Side-chain substitutions in a minibinder against a small secreted protein from leotiomyceta

The target was a small secreted protein from leotiomyceta, or possibly one domain of it: MQFSLAFLAAVLSATSVSAAPAPAVNMMAASPQWTIENMQRSCAKDDSSCTWNFKIDTHKGAATGCKYVVKGSKASQRNGGPVKCGDYTITSGWSGQFGPGNGFTTFSVVSSKRQIVWPAYTDKQVSSGKVVKPDQSYTPANLPK

The starting design was a minibinder of 71 residues: QRERDYFFFMGMIQLLVRLLREKAGGDEEAVRELREALEEKLEEFMERGINPRENLDDMMEIFKRFAKRFQ

Folding the sequences together gives this model.
């Protein structure tokens, strides 16, 4: 496999616009993207807690600030949530499925209107408390009722 | 548990799409094609009751085919 640890660890995000809408339940073509701004993770030295700080900007009003905390042994590798940030409910999960050194965290960010984005970040992108640059944008989907 | 698996894999698709974009030099059509292919595969897994976590190789093979365009 040409897909190496260094290959995944070098992933940095770029702004994207999805032109390929999801299945008929929730077509999102031309919908405004949500931007996750200034994503940053800080973990305690003993990995007993990790705090994720970011803003959720739908570009339809003030962005919503979020401080999202995961606690426990090896907190950087734990699932977290649900946590409420303003109108949004946040959950997260960590996976090492791509092998050693290629850990990543996925989030679900759900509004009260049941719109959702799935931001995701590698452990390397957020290492040493780095702020993820550039900010990442995602086209929201609608969840089934 | 099915909802969590679906959410997890939507996040993983975002990562793979980002990785391709960084190599694609502005070829947004290729990036969109990858996203569609991965989303279609995930939906196939969900319709057939296949656990995507146990079948990660299929998703990686799709990604690898697209990534070879930019090596």
């Amino acid at each position: 496999m040409q897909f190496s640890l260094a290959f995944l660890a070098a992933v940095l995000s770029a702004t994207s616009v999805s032109a390929a809408p999801a299945p008929a339940v929730n077509m999102m073509a031309a919908s405004p993207q949500w931007t996750i701004e200034n994503m940053q993770r800080s973990c305690a030295k003993d990995d007993s807690s990790c705090t994720w700080n970011f803003k959720i900007d739908t570009h339809k009003g003030a962005a919503t600030g979020c401080k999202y905390v995961v606690k426990g042994s090896k907190a950087s590798q734990r699932n977290g949530g649900p946590v409420k940030c303003g109108d949004y409910t946040i959950t997260s999960g960590w996976s090492g499925q791509f092998g050693p050194g290629n850990g990543f965290t996925t989030f679900s960010v759900v509004s009260s209107k049941r719109q959702i984005v799935w931001p995701a970040y590698t452990d390397k992108q957020v290492s040493s408390g780095k702020v993820v640059k550039p900010d990442q944008s995602y086209t929201p989907a609608n969840l089934p009722k | 548990q099915r909802e969590r698996d679906y959410f997890f894999f939507m996040g993983m698709i975002q990562l793979l799409v980002r990785l391709l974009r960084e190599k694609a030099g502005g070829d947004e059509e290729a990036v969109r094609e990858l996203r569609e292919a991965l989303e279609e595969k995930l939906e196939e897994f969900m319709e057939r009751g296949i656990n995507p976590r146990e079948n990660l190789d299929d998703m990686m093979e799709i990604f690898k085919r697209f990534a070879k365009r930019f090596q």

All structures and binding outcomes described here were predicted computationally rather than measured.

The first variant changed binder arginine 35 to leucine, leucine 56 to valine and phenylalanine 63 to leucine, and scored as inferior to the starting design, the initial reference. Only Leu56, in helix 3, had made steady contact, resting against target loop residues Gln97 and Phe98. The shorter valine may have reached them less well, but the variant could not be placed reliably.

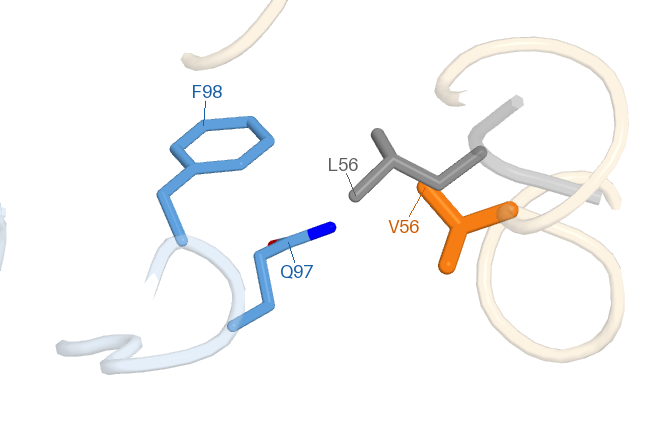
Leucine 56 to valine beside target Gln97 and Phe98, with the old side chain gray, the new one orange and target residues blue. Only one of the repeated predictions is pictured each time, with dashes for its possible hydrogen bonds; the description keeps to bonds found in a majority of the models.

Changing phenylalanine 7 to asparagine and arginine 18 to proline had a negative predicted effect. In helix 1, Phe7 had lain against target Ser108, Ile116, Trp118 and Leu143, while Arg18 had hydrogen-bonded to target Gln125 and the Ala120 backbone. No dependable complex emerged. Proline could not have supplied those bonds and may have distorted the helix.

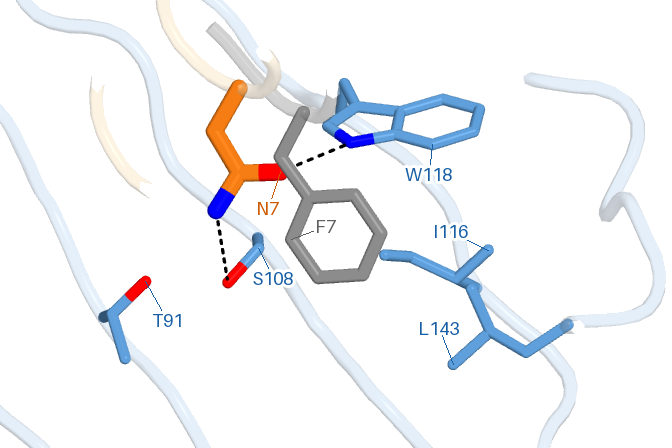
Phenylalanine 7 to asparagine near target Ser108, Ile116, Trp118 and Leu143.

Computed binding fell sharply with arginine 18 to leucine and glutamate 22 to leucine. The binder's position became uncertain. Since Glu22 had made no steady contact, the likelier cause was the loss of the Arg18 hydrogen bonds, which a hydrocarbon side chain cannot form.

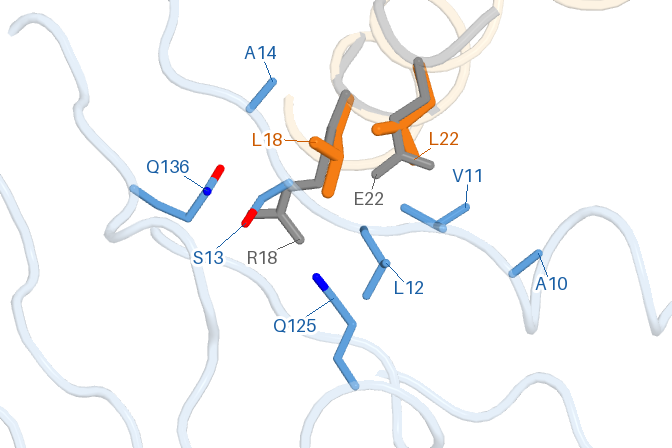
Arginine 18 and glutamate 22 to leucine, overlaid on the reference pose near target Gln125 and Gln136.

Methionine 10 to lysine with methionine 59 to phenylalanine was expected to help, and this variant became the reference. Lys10, like the methionine, lay against target Trp118, while Phe59 in helix 3 had no steady target partner. The binder shifted, separating its Tyr6 from target Trp118 and its Leu15 from target Ala120 and Tyr121. Lysine can pair favorably with an aromatic ring, but the contacts did not explain the gain.

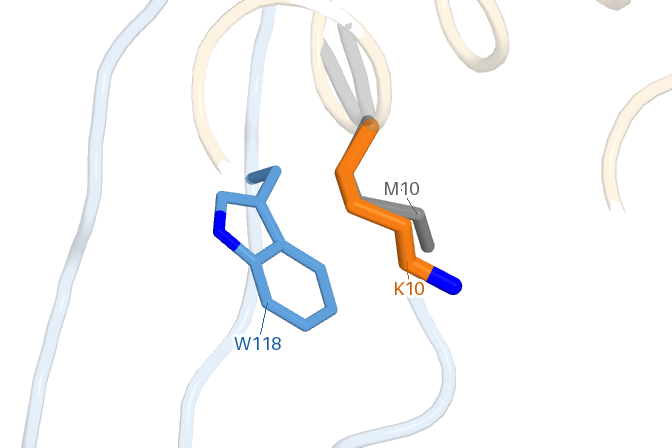
Methionine 10 to lysine beside target Trp118.

Lysine 10 to tyrosine with arginine 18 to alanine was far inferior by the score and gave no reliable complex. Alanine could neither hydrogen-bond as Arg18 had nor, presumably, match its packing against target Gln136, although the tyrosine may have shared responsibility.

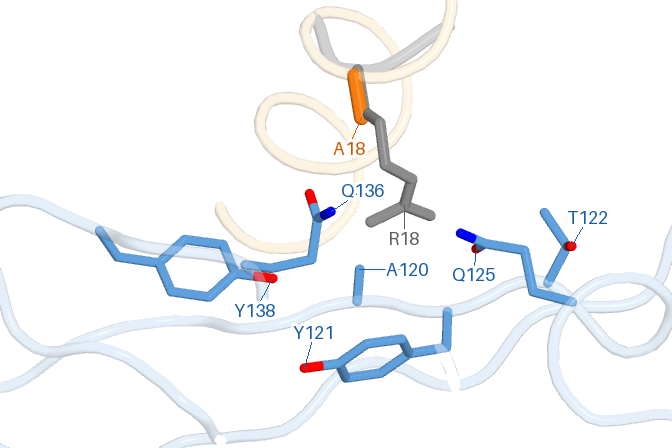
Arginine 18 to alanine, overlaid on the reference pose near target Ala120, Gln125 and Gln136.

The predicted effect of phenylalanine 7 to leucine, lysine 10 to glutamine and glycine 11 to serine was strongly negative. All three positions had faced target Trp118, with Gly11 only grazing it and target Thr106 and Ala120. Losing a ring and a charge while adding bulk may have disturbed this patch, but the new geometry was unresolved.

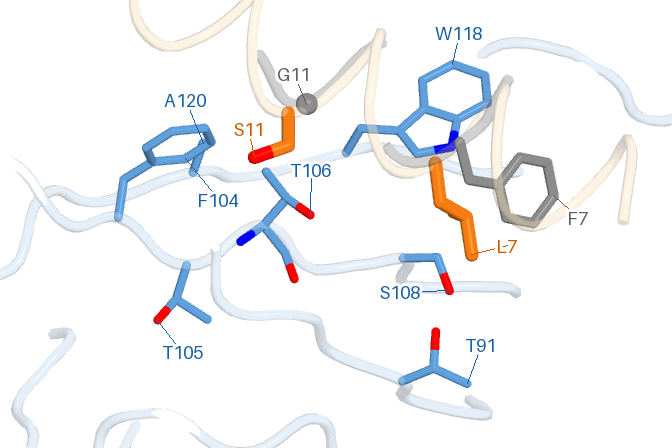
Phenylalanine 7 to leucine and glycine 11 to serine, overlaid on the reference pose near target Thr106 and Trp118.

Leucine 15 to asparagine with arginine 18 to histidine was expected to hurt greatly. Leu15, in helix 1, had rested on target Phe104 and Thr122. A polar amide probably suited that phenyl ring poorly, and histidine may have been too short for the arginine's hydrogen bonds. No trustworthy structure was available to check either idea.

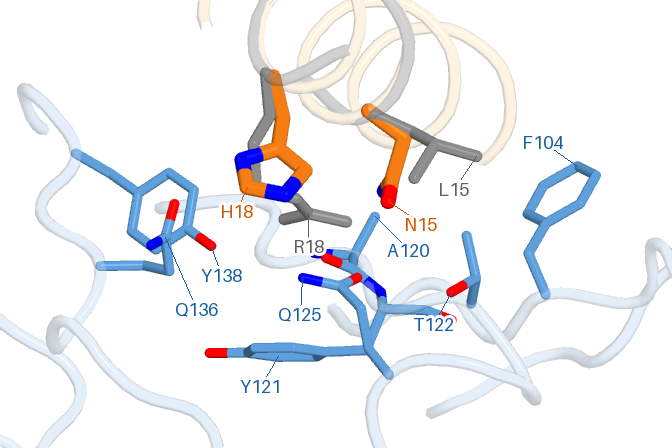
Leucine 15 to asparagine and arginine 18 to histidine, overlaid on the reference pose near target Phe104, Thr122 and Gln125.

With lysine 10 to tyrosine and glycine 11 to isoleucine, computed binding dropped steeply, and the binder found no clear placement. Glycine, lacking a side chain, probably let helix 1 approach the target closely where a branched isoleucine would hold it away.

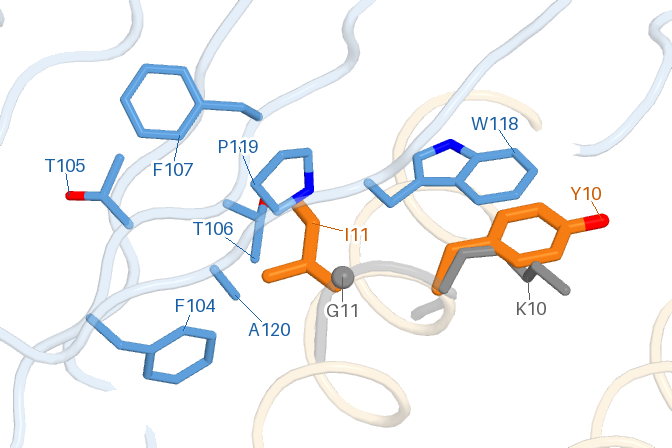
Glycine 11 to isoleucine and lysine 10 to tyrosine, overlaid on the reference pose near target Thr106, Trp118 and Ala120.

A variant combining phenylalanine 7 to isoleucine and methionine 60 to tryptophan scored far below the reference. Its interface was uncertain. Isoleucine may have fitted poorly beside target Trp118, or the rigid tryptophan may have crowded target Phe98, which the flexible Met60 had contacted from helix 3.

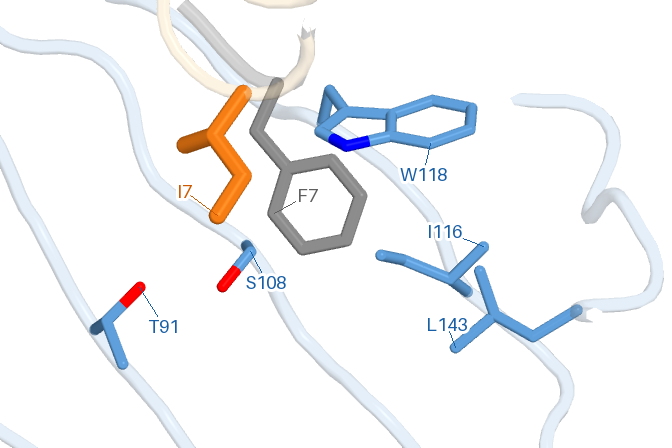
Phenylalanine 7 to isoleucine, overlaid on the reference pose near target Ile116, Trp118 and Leu143.

Lysine 10 to tyrosine with leucine 15 to phenylalanine also had a large negative predicted effect. Both substitutions introduced rings where aliphatic chains had met target aromatics, Trp118 and Phe104 respectively. Crowding was plausible, although no dependable complex showed it.

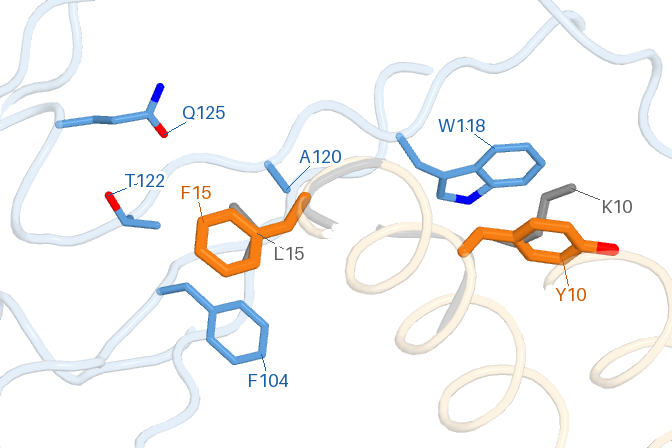
Leucine 15 to phenylalanine and lysine 10 to tyrosine, overlaid on the reference pose near target Phe104 and Trp118.

Changing phenylalanine 7 to tyrosine, lysine 10 to tyrosine and arginine 53 to glutamate lowered computed binding greatly and left the orientation in doubt. The added hydroxyl at position 7 may have been unwelcome near target Ile116 and Leu143. Arg53, in a binder loop, had only brushed target Gln97, but reversing its charge could also have mattered.

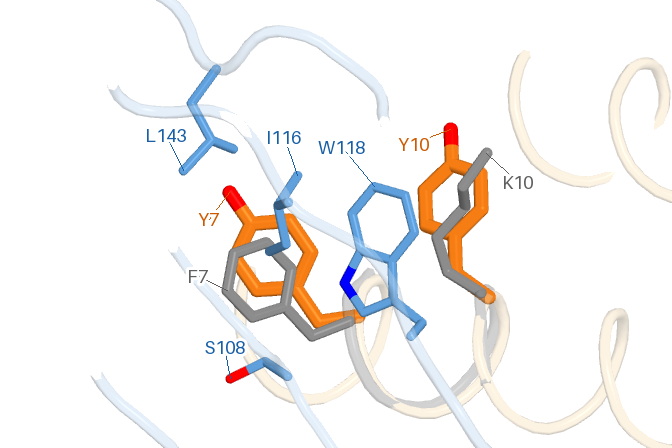
Phenylalanine 7 and lysine 10 to tyrosine, overlaid on the reference pose near target Ile116, Trp118 and Leu143.

Phenylalanine 7 to asparagine, glutamine 14 to glutamate and phenylalanine 63 to tyrosine together were superior by the score and were carried forward. Asn7 exchanged broad nonpolar contact for a hydrogen bond and packing with target Trp118. Glu14 kept its predecessor's contact with target Tyr138 and also reached Trp118, whereas Tyr63 made no steady target contact. Binder Leu15 regained target Ala120 and Tyr121, and Arg53 hydrogen-bonded to target Gln97, though Phe8 lost target Thr106. No single substitution could be credited, but the result suggested that proline had been the liability in the earlier Asn7 variant.

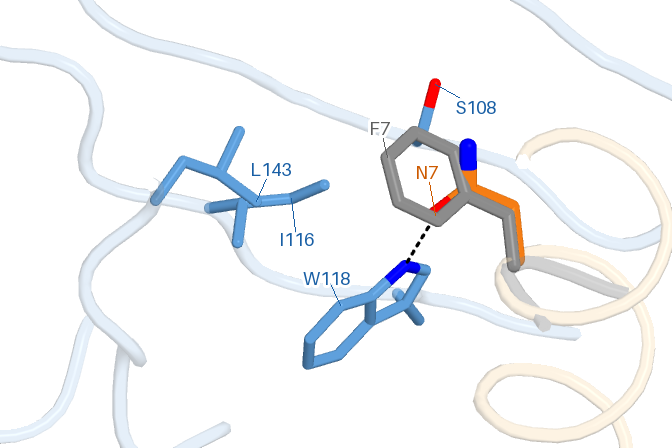
Phenylalanine 7 to asparagine among target Ser108, Ile116, Trp118 and Leu143.

Against this new reference, arginine 4 to threonine, asparagine 7 to leucine and lysine 10 to leucine were expected to hurt severely. Arg4 had no steady target partner, so the loss of a reliable complex more probably arose beside target Trp118, where the leucines removed a hydrogen-bonding amide and a positive charge.

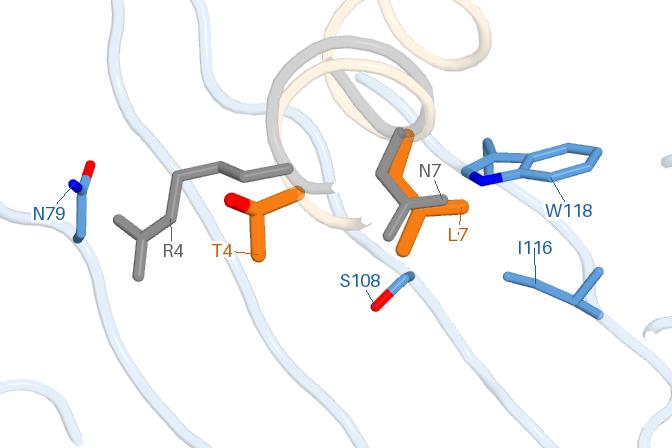
Asparagine 7 to leucine and arginine 4 to threonine, overlaid on the reference pose near target Asn79, Ser108 and Trp118.

Leucine 15 to tyrosine with leucine 56 to proline scored as far inferior. Tyr15 retained target Thr122 but lost Phe104, Ala120 and Tyr121, and Pro56 retained target Gln97 but lost Phe98. Binder Arg53 also lost its bond to Gln97. Fresh contacts from Asn7 to target Ser108, and from Phe8 to target Gly93 and Trp94, apparently could not offset the lost aromatic packing or possible strain from proline in helix 3.

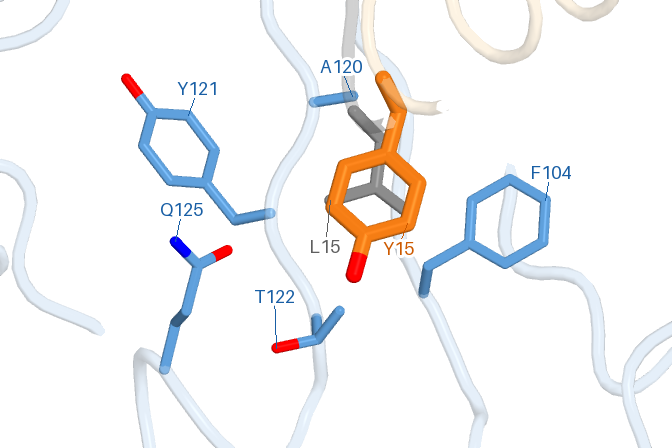
Leucine 15 to tyrosine near target Phe104, Ala120, Tyr121 and Thr122.

Computed binding went far down with lysine 10 to tyrosine and glycine 11 to valine. As with isoleucine, no clear placement emerged, consistent with too little room for branching at position 11. Both variants also carried Tyr10, however, so the causes could not be separated.

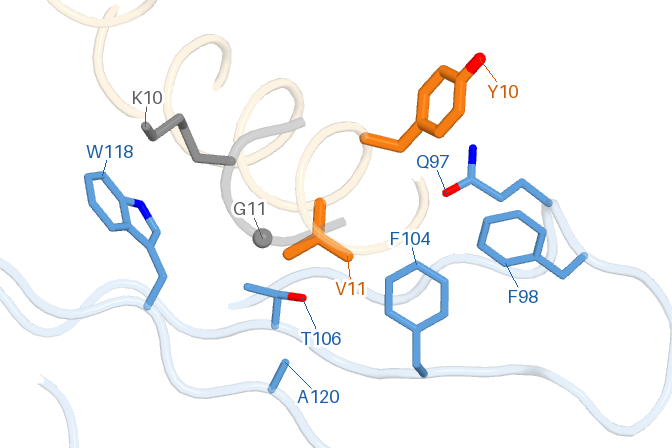
Glycine 11 to valine and lysine 10 to tyrosine near target Thr106, Trp118 and Ala120.

Phenylalanine 9 to alanine with methionine 12 to phenylalanine had a strongly positive predicted effect, and the variant became the reference. Met12 had contacted only target Phe98 in the preceding reference, whereas Phe12 met both Phe98 and Phe104. Binder Phe8 gained target Gly93, Trp94 and Thr106, although Leu15 lost target Tyr121 and Arg53 lost its bond to target Gln97. A fuller aromatic cluster was the likely benefit, but Ala9, despite making no steady target contact, may have helped indirectly.

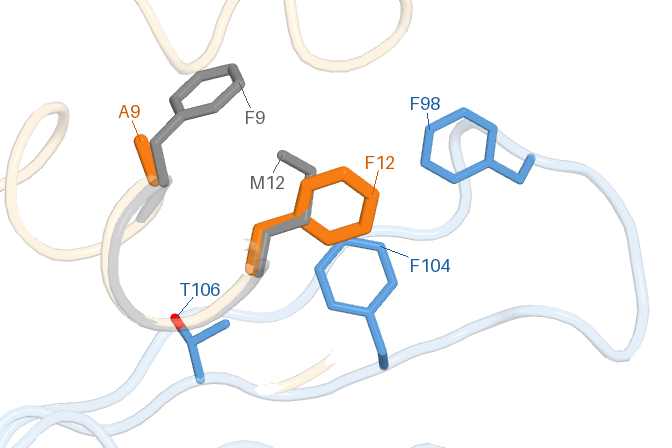
Methionine 12 to phenylalanine and phenylalanine 9 to alanine, with target Phe98, Phe104 and Thr106.

Phenylalanine 8 to serine, phenylalanine 12 to tryptophan and leucine 15 to arginine were expected to hurt badly. All three original residues had touched target Phe104. Removing one ring, enlarging another and introducing a charge probably dismantled this hydrophobic cluster, and the binder could no longer be positioned with confidence.

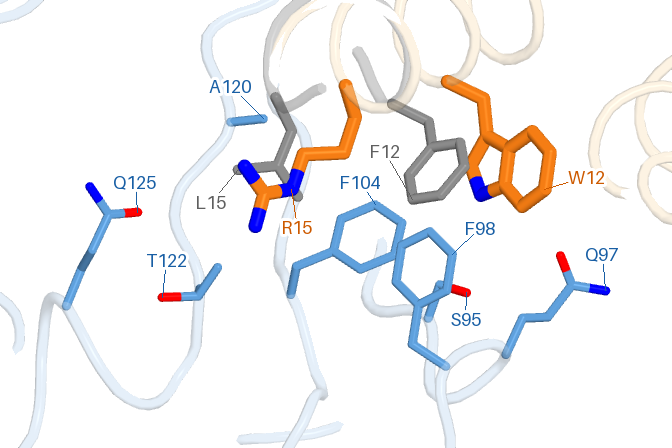
Leucine 15 to arginine and phenylalanine 12 to tryptophan near target Phe98, Phe104 and Thr122.

Glycine 11 to serine with arginine 18 to aspartate was inferior by the score. Ser11 was accommodated, lying against target Thr106 and Trp118 and hydrogen-bonding to the target backbone at Phe107, Trp118 and Pro119. The short Asp18, however, lost the bonds to target Ala120 and Gln125 and only skimmed Gln136 and Tyr138, while binder Arg53 lost a bond to the target Trp94 backbone. These losses probably outweighed anything serine added.

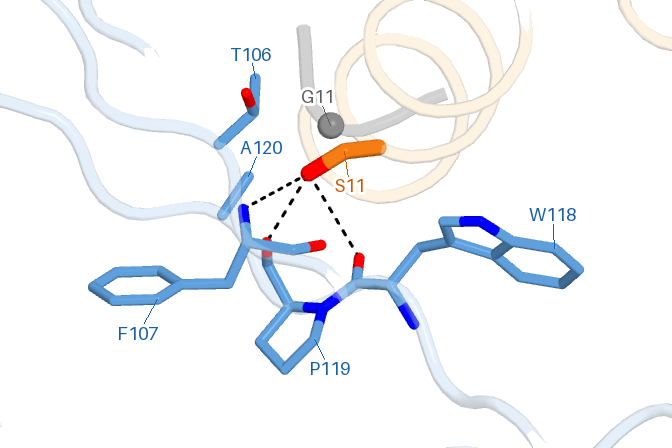
Glycine 11 to serine among target Thr106, Phe107, Trp118, Pro119 and Ala120.

The best design overall carried Asn7, Ala9, Lys10, Phe12, Glu14, Phe59 and Tyr63, scored far above the start and had a confidently predicted interface. Its sequence was: QRERDYNFAKGFIELLVRLLREKAGGDEEAVRELREALEEKLEEFMERGINPRENLDDFMEIYKRFAKRFQ

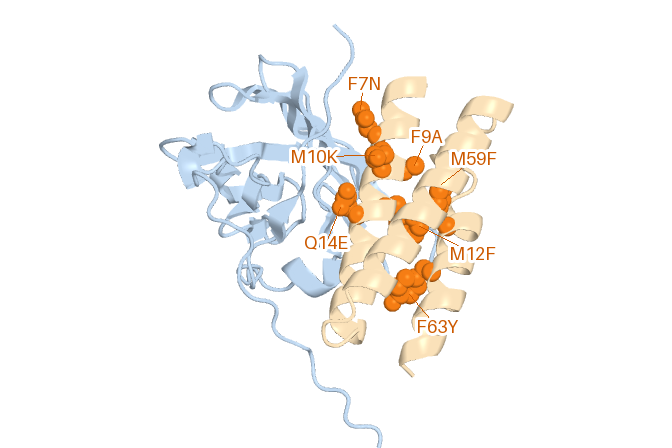
The whole final complex, with the target pale blue, the binder pale orange and side chains that differ from the start as orange spheres.

The predictions favored a hydrophobic center around target Phe98 and Phe104, supplied by aromatic Phe8 and Phe12 and aliphatic Leu15 in binder helix 1, with Leu56 and Met60 in helix 3. Around target Trp118 they favored polar side chains that could also pack: a hydrogen-bonding asparagine at binder position 7, lysine at 10 and glutamate at 14. Position 11 appeared to need a small residue, with glycine retained and serine able to fit. Position 18 appeared to need arginine's long reach to target Gln125 and the Ala120 backbone, since every variant replacing it scored lower.

The predictions disfavored variants with branching at binder position 11, polar or aromatic replacements at 15, tyrosine at 10 or proline within the helices. Because substitutions were always made together, each of these preferences remained an inference from combined effects.